The target is the EKC/KEOPS complex subunit PCC1 from Saccharomyces cerevisiae.

Target sequence: MTSKREKSLDHTLELKIPFETERQATIATKVLSPDPILKPQDFQVDYSSEKNVMLVQFRSIDDRVLRVGVSSIIDSIKTIVEAMDVLS

Starting antibody Fv, with heavy (HC) and light (LC) chains each numbered sequentially: VH: QVQLVQSGAEVKKPGSSVKVSCKASGGTSNGYAISWVRQAPGQGLEYLGYILLILGRTRYNQKFKGRVTITADKSTSTAYMELSSLRSEDTAVYYCARSLIFDEDNTFFDYWGQGTMVTVSS VL: DVVMTQSPLSLPVTLGQPASISCRSSQSLDDSFDDNTLYWFQQRPGQSPRRLIYKTSNLDSGVPDRFSGSGSGTDFTLKISRVEAEDVGVYYCMQANILTATFGQGTKLEIK

Predicted complex (target, then binder):
Amino acid sequence: MTSKREKSLDHTLELKIPFETERQATIATKVLSPDPILKPQDFQVDYSSEKNVMLVQFRSIDDRVLRVGVSSIIDSIKTIVEAMDVLS
Amino acid sequence: QVQLVQSGAEVKKPGSSVKVSCKASGGTSNGYAISWVRQAPGQGLEYLGYILLILGRTRYNQKFKGRVTITADKSTSTAYMELSSLRSEDTAVYYCARSLIFDEDNTFFDYWGQGTMVTVSS
Amino acid sequence: DVVMTQSPLSLPVTLGQPASISCRSSQSLDDSFDDNTLYWFQQRPGQSPRRLIYKTSNLDSGVPDRFSGSGSGTDFTLKISRVEAEDVGVYYCMQANILTATFGQGTKLEIK
Repeated sequence: MTSKREKSLDHTLELKIPFETERQATIATKVLSPDPILKPQDFQVDYSSEKNVMLVQFRSIDDRVLRVGVSSIIDSIKTIVEAMDVLS
Repeated sequence: QVQLVQSGAEVKKPGSSVKVSCKASGGTSNGYAISWVRQAPGQGLEYLGYILLILGRTRYNQKFKGRVTITADKSTSTAYMELSSLRSEDTAVYYCARSLIFDEDNTFFDYWGQGTMVTVSS
Repeated sequence: DVVMTQSPLSLPVTLGQPASISCRSSQSLDDSFDDNTLYWFQQRPGQSPRRLIYKTSNLDSGVPDRFSGSGSGTDFTLKISRVEAEDVGVYYCMQANILTATFGQGTKLEIK
């Protein structure tokens, strides 16, 4: 029996991303959230929002996978913020 | 003028796949999604899903999940919709449409392609 | 899932007379920050759909001002103050947000 704890995603990080408005946080959260599909065994990310803050919770098998995944998602967040600023 | 131009009509056999393209041109915004909608002969409009071009993120109508794949080539502003395991019920005109997601005055489905007829018959 | 129900499904109208199309959603569209709101489309015979109204009541560019949209919550209406021959076609309401879209069944407007 494979222990889920040993393949567990115990390397974690949490980001709290403030937006100018609650609408922006909601849009970003929904755009970044994946369809309900099977997540990778090595890396998971969960998005939620409250008021103008998007909460992003990362879980990973190790620090290298965490760093790569977090960097990729931060790039996506930057793209969204820039699109919101240019088009406002 | 914003313009969405789709690939030409297709005739397919049951069990095969079809891939329809939609090229967007003429707009100034780059924060848009390309959505796909179909219309069977004599029937109403049915939503399939979208792709957000700047991120490559997709959403699908759950009815079609597992059979529809939407992709894009951002460098050519072209979206693609592939429908697999075709049945006669999939005979329809397939439209693409544009949505502005990130604009302060965001709106959905503001421009439509000309439609692509896909006929599935033995 | 949101269900959009239009009435009537067939609407014969005399030229120059008003027309009204109703659209009801199974869930309220109020108070959404994900831009969940109501749209109206016209599809003339043999053509692609064309958007008429966005966000319940805003006319798209190039749409004649004889068209108007109204409503809130679950009840929405498209009105044509004076029907013209070019208005023949099928009219669809649509609920949409950034996650999904749902069309009504369509209302066929004909000149009688």

All structures here, and all verdicts on whether binding rises, falls or holds, are computed rather than measured.

## Mutant 1: HC L52M, HC N106E

With HC L52M and HC N106E, predicted affinity decreases, so the starting design remains the incumbent. HC M52 sits closer against target V31, and HC E106 turns a hydrogen bond with target R23 into a salt bridge. Both look reasonable locally, but hydrogen bonds from HC R57 to target L32 and from the HC D103 backbone to target R23 disappear. Those losses may outweigh the gains, though neither substitution can be blamed alone.

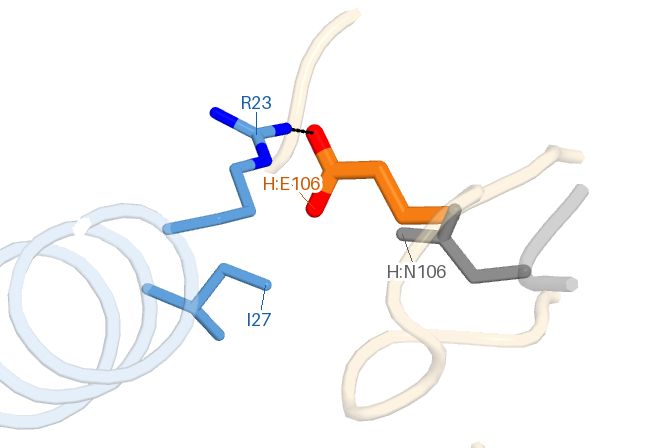
HC N106E beside target R23 and I27, with the old side chain gray, the new one orange and target residues blue. These views use one predicted model apiece and draw its polar contacts as dashes; the discussion ignores those that don't recur across predictions.

## Mutant 2: LC F33P

LC F33P leaves computed binding about the same and is not kept. The phenylalanine in CDR-L1 rests on target E22 and T26, whereas proline only grazes T26. The ring seems dispensable here, perhaps because other contacts form, including LC I98 against target V31.

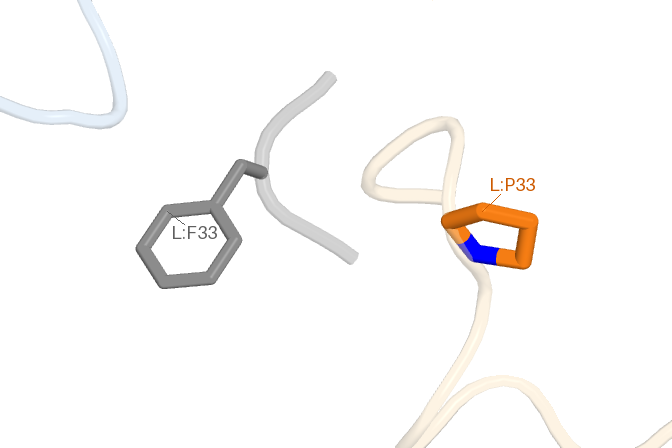
LC F33P, with the old binder laid onto the new pose and no target residue near enough to draw.

## Mutant 3: LC D35F

After LC D35F, predicted affinity is essentially unchanged, and the incumbent stays. This CDR-L1 aspartate forms a salt bridge with target R23; phenylalanine instead lies across target E22, R23 and T26. The added surface contact apparently makes up for the lost charge pair and no more.

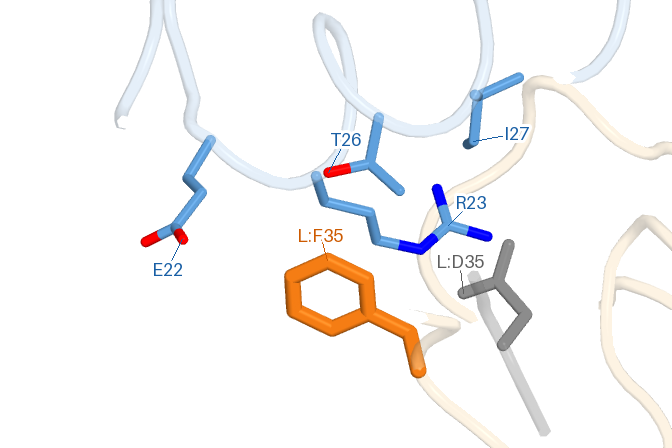
LC D35F with target E22, R23, T26 and I27.

## Mutant 4: HC T58Y

HC T58Y makes little difference to predicted binding and is dropped. The CDR-H2 threonine only brushes target D35, and tyrosine finds no lasting partner. Its neighbours rearrange in what may be an even trade: HC R57 gains a salt bridge to target D35, while HC R59 releases the backbone of target K30 and S33.

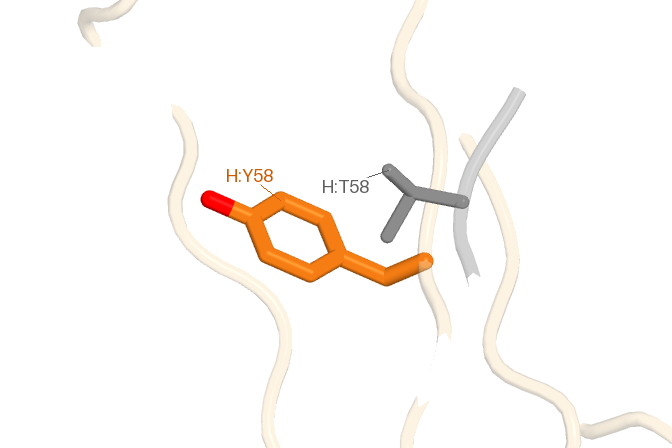
HC T58Y, with no target residue close enough to show.

## Mutant 5: HC F102Q, LC D35Y

Combining HC F102Q with LC D35Y keeps predicted affinity level, and neither is retained. In CDR-H3, HC F102 covers a hydrophobic patch of target I27, V31, I80, A83 and M84. Glutamine instead hydrogen-bonds to the backbone of target A83 and touches L87. LC Y35 gives up the salt bridge to lean on target T26 and K30. The whole pose shifts, which makes the separate effects hard to read.

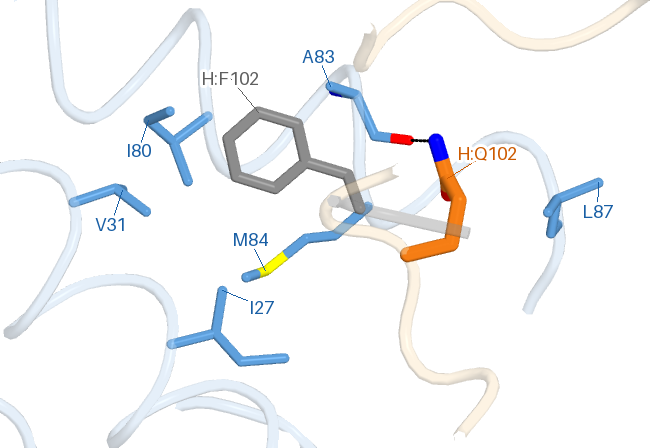
HC F102Q with target I27, V31, I80, A83, M84 and L87.

## Mutant 6: HC G31A, LC T37D

For HC G31A plus LC T37D, computed binding holds steady, and the incumbent stands. The new methyl group in CDR-H1 reaches target A83. LC D37 forms a salt bridge with target R23 where threonine had no stable contact, but LC D35 switches from that arginine to target K30. One aspartate seems simply to take over from the other.

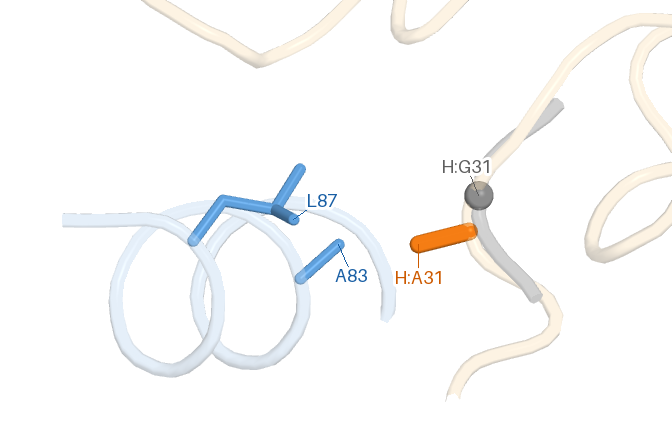
HC G31A near target A83 and L87.

## Mutant 7: HC E104F, LC L99D

HC E104F and LC L99D together leave predicted affinity much as it was, so both are set aside. HC E104 scarcely reaches target R23, while phenylalanine lies along R23, Q24 and I27 of that helix. In CDR-L3, LC D99 stays against target K30 and adds a salt bridge. The contacts do not explain why these additions bring no gain.

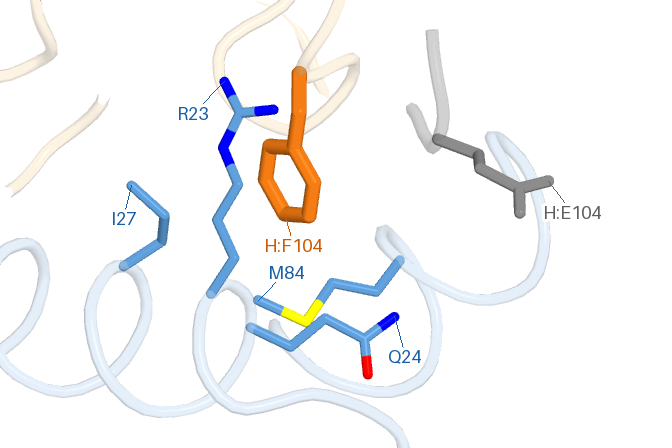
HC E104F with target R23, Q24, I27 and M84, the old binder superposed on the new pose.

## Mutant 8: HC D103V, LC D35Q

With HC D103V and LC D35Q, predicted binding is comparable to that of the incumbent, which stays. HC V103 meets target L87, but the backbone hydrogen bond from this position to target R23 is lost. LC Q35 holds that arginine through a neutral hydrogen bond, suggesting that a charge is not essential there.

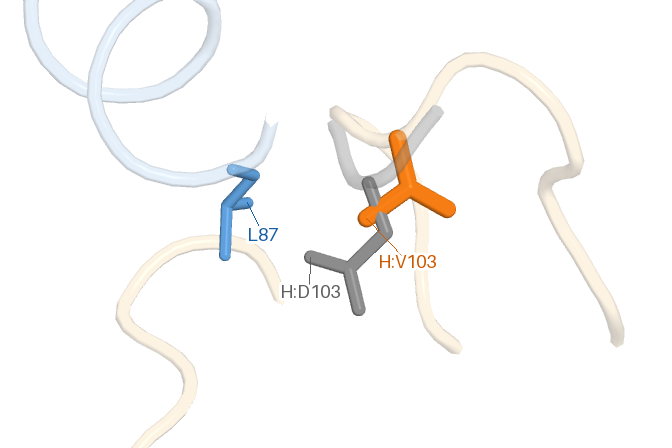
HC D103V beside target L87.

## Mutant 9: LC D35L

LC D35L is predicted to stabilize the complex, and this mutant becomes the incumbent. Leucine exchanges the salt bridge for nonpolar contact with target R23, T26 and I27. Target R23 also swaps its backbone partner from HC D103 to LC F33. Since phenylalanine at LC position 35 brought no benefit, hydrophobicity alone is an unlikely explanation; the branched leucine may fit the helix better, reaching target I27.

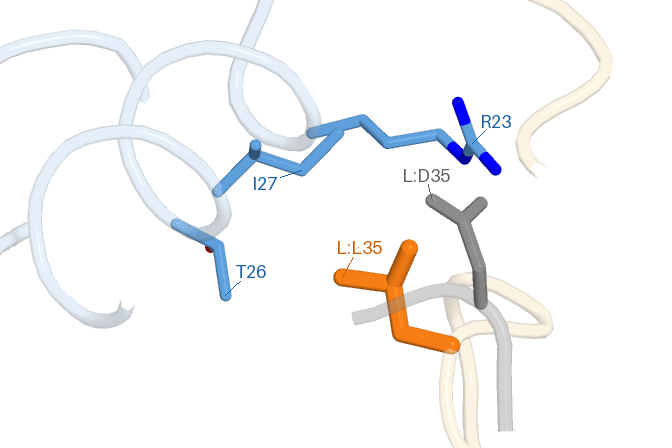
LC D35L with target R23, T26 and I27.

## Mutant 10: LC L35D, LC T37Y

Pairing LC L35D with LC T37Y produces no clear change in predicted affinity, so the leucine is retained. Aspartate recovers its salt bridge to target R23, and LC Y37 lies against and hydrogen-bonds to the same arginine, which threonine did not engage. The tyrosine may compensate for losing leucine, though it is not tested alone.

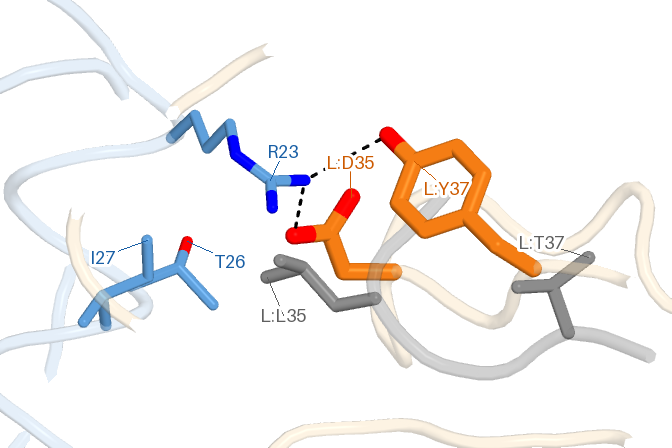
LC L35D and LC T37Y with target R23, T26 and I27.

## Mutant 11: HC F102L

With HC F102L, computed binding goes up, and the substitution joins LC D35L in the incumbent. Of the broad hydrophobic patch under the phenylalanine, leucine retains only target M84, so local contacts do not account for the gain. Elsewhere, HC R57 acquires a hydrogen bond to the backbone of target V31, and HC D103 meets target L87. Possibly a smaller, still nonpolar residue lets the surrounding loops settle better.

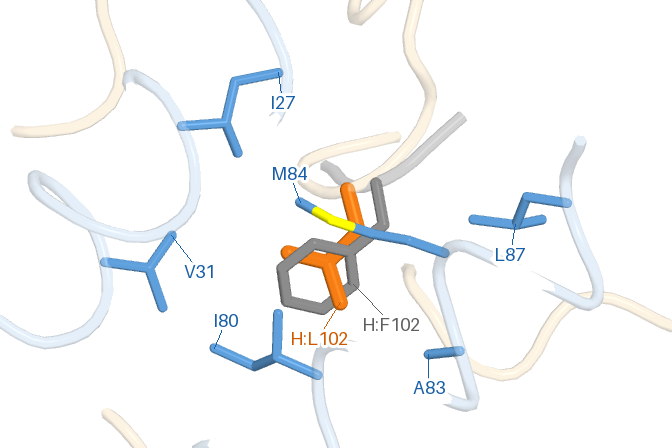
HC F102L with target I27, V31, I80, A83, M84 and L87.

## Mutant 12: HC N106G

HC N106G has no appreciable effect on predicted affinity and is not adopted. Glycine removes this CDR-H3 residue's hydrogen bond to target R23, and the HC E104 backbone lets go of the arginine too. However, LC K55 no longer sits near target R23, and relief of that repulsion may offset the losses.

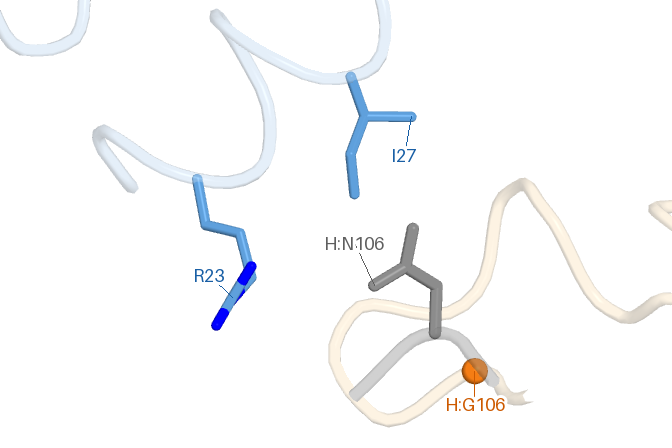
HC N106G near target R23 and I27.

## Mutant 13: HC E104D, LC L35D

HC E104D with LC L35D gives about the same computed binding, leaving the incumbent in place. HC E104 now lies against target T21 and R23 and hydrogen-bonds to both; the shorter aspartate keeps the bonds without the close packing. LC D35 trades contact with target T26 and I27 for the R23 salt bridge. Leucine is again removed without a net cost, so its advantage may depend on context.

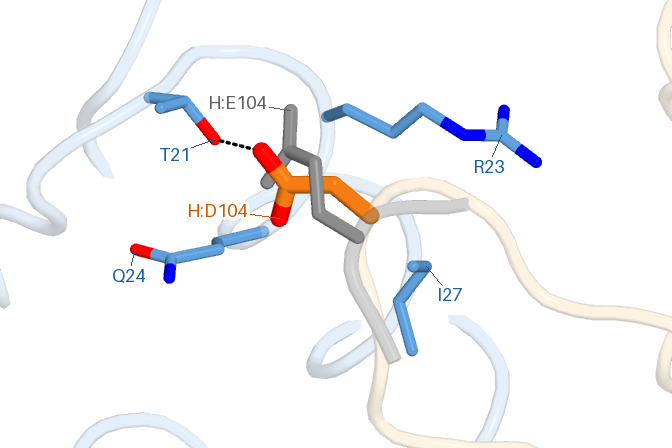
HC E104D with target T21, R23, Q24 and I27.

## Mutant 14: HC R57W, LC F33W

With HC R57W and LC F33W, predicted binding is far weaker, and both are rejected. HC R57 hydrogen-bonds to the backbone of target V31 and S33 and pairs with target D35. Tryptophan replaces this network with nonpolar contact to target V31, L32 and S76, and HC R59 loses its bond to target S33. LC W33 preserves the backbone hydrogen bond to target K30. Losing the arginine is therefore the likelier cause, although the pair is not separated.

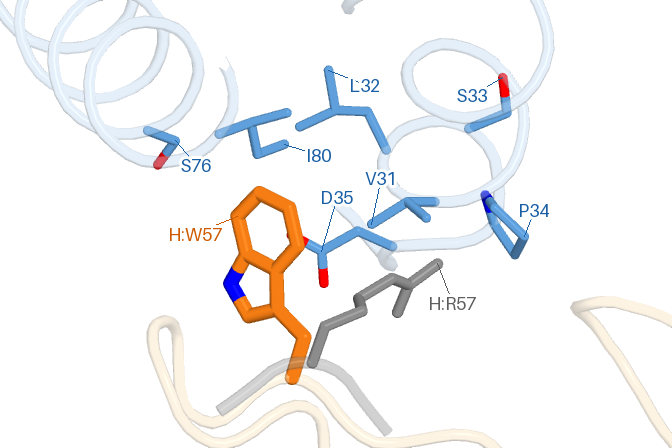
HC R57W with target V31, L32, S33, P34, D35, S76 and I80.

## Mutant 15: HC G31A, LC F33Y

For HC G31A with LC F33Y, predicted affinity is slightly higher, and both pass into the incumbent. Alanine just brushes target A83 and L87, where glycine made no consistent contact. LC Y33 keeps the backbone hydrogen bond to target K30 and also settles against target T26 and K30. Either added contact could supply the small gain; HC G31A showed no benefit in its earlier pairing.

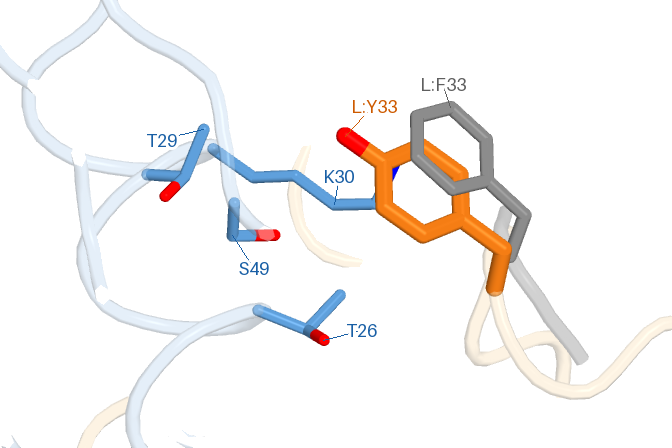
LC F33Y with target T26, T29, K30 and S49.

## Mutant 16: HC I54L, LC I98V

HC I54L and LC I98V leave computed binding effectively unaltered and are not carried forward. Leucine in CDR-H2 meets target T79 as isoleucine did. Valine in CDR-L3 keeps target K30 and V31 but falls short of I27. Both sites appear to tolerate modest changes of aliphatic shape.

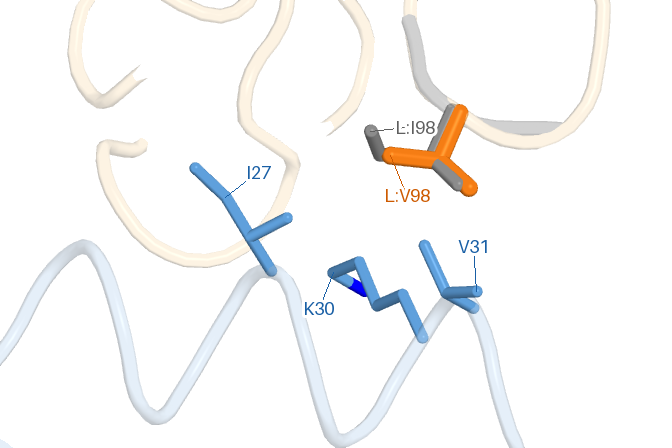
LC I98V with target I27, K30 and V31.

## Mutant 17: HC E104Y

HC E104Y is predicted to destabilize the complex, so glutamate stays. Tyrosine keeps the backbone hydrogen bond to target R23 but loses the bond to target T21 and the snug contact with both. LC Y33 also disengages from target K30. Aspartate kept the T21 bond and was tolerated, while phenylalanine was tolerated in a design that lacked it. Both came with other substitutions, but the pattern suggests this bond matters once formed.

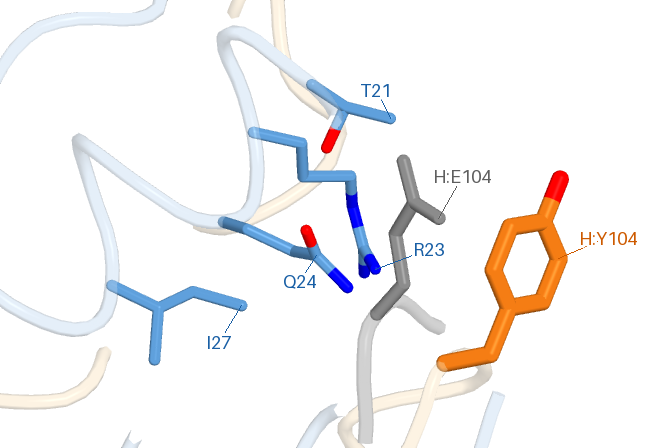
HC E104Y with target T21, R23, Q24 and I27.

## Mutant 18: HC N106W

After HC N106W, predicted affinity stays about level, and the incumbent is kept. Asparagine hydrogen-bonds to target R23 and touches I27; tryptophan rests against both without the bond. LC Y33 loses its packing with target T26 and K30, while LC K55 no longer crowds target R23, and these effects may cancel.

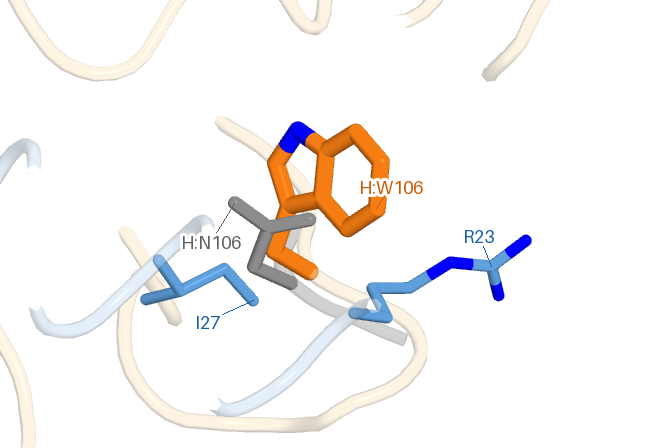
HC N106W beside target R23 and I27.

## The final design and what the target favors

The best design is mutant 15, which carries HC G31A, HC F102L, LC F33Y and LC D35L. Its predicted affinity is far higher than that of the start, and its interface is modelled with confidence.

Final sequence: VH: QVQLVQSGAEVKKPGSSVKVSCKASGGTSNAYAISWVRQAPGQGLEYLGYILLILGRTRYNQKFKGRVTITADKSTSTAYMELSSLRSEDTAVYYCARSLILDEDNTFFDYWGQGTMVTVSS VL: DVVMTQSPLSLPVTLGQPASISCRSSQSLDDSYDLNTLYWFQQRPGQSPRRLIYKTSNLDSGVPDRFSGSGSGTDFTLKISRVEAEDVGVYYCMQANILTATFGQGTKLEIK

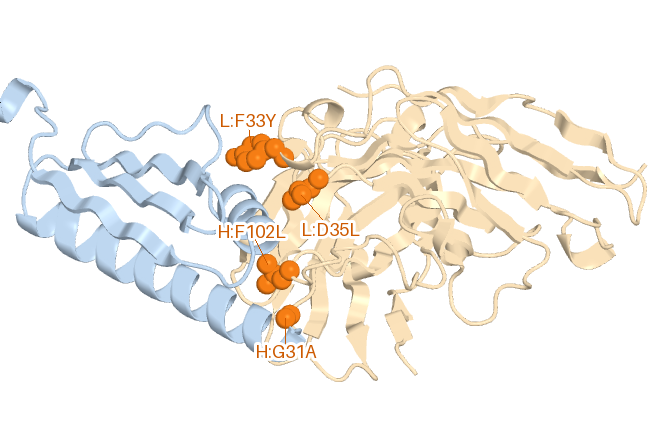
The whole final complex, with the target pale blue, the binder pale orange and side chains that differ from the start as orange spheres.

The predictions favor arginines at HC 57 and HC 59, where they donate hydrogen bonds to the target backbone at K30, V31 and S33 and pair with target D35. At target T21 and R23, they favor an acidic hydrogen-bond acceptor at HC 104.

Along the target helices, they favor moderately sized aliphatic residues. HC I54 and L55 cover target S76, T79 and I80, while LC L35 and I98 follow the face running from target R23 to V31. Leucine is preferred to phenylalanine at HC 102, even though it touches less of the target. Tyrosine at LC 33, against target T26 and K30, adds a little when combined with alanine at HC 31. HC 106 is permissive, accepting both glycine and tryptophan.

The changes to avoid, on these predictions, are bulky aromatics that displace established polar contacts, as at HC 104 and probably HC 57. Adding salt bridges to target R23 brings no predicted gain in any combination tried, and a larger side chain is no guarantee of a better fit.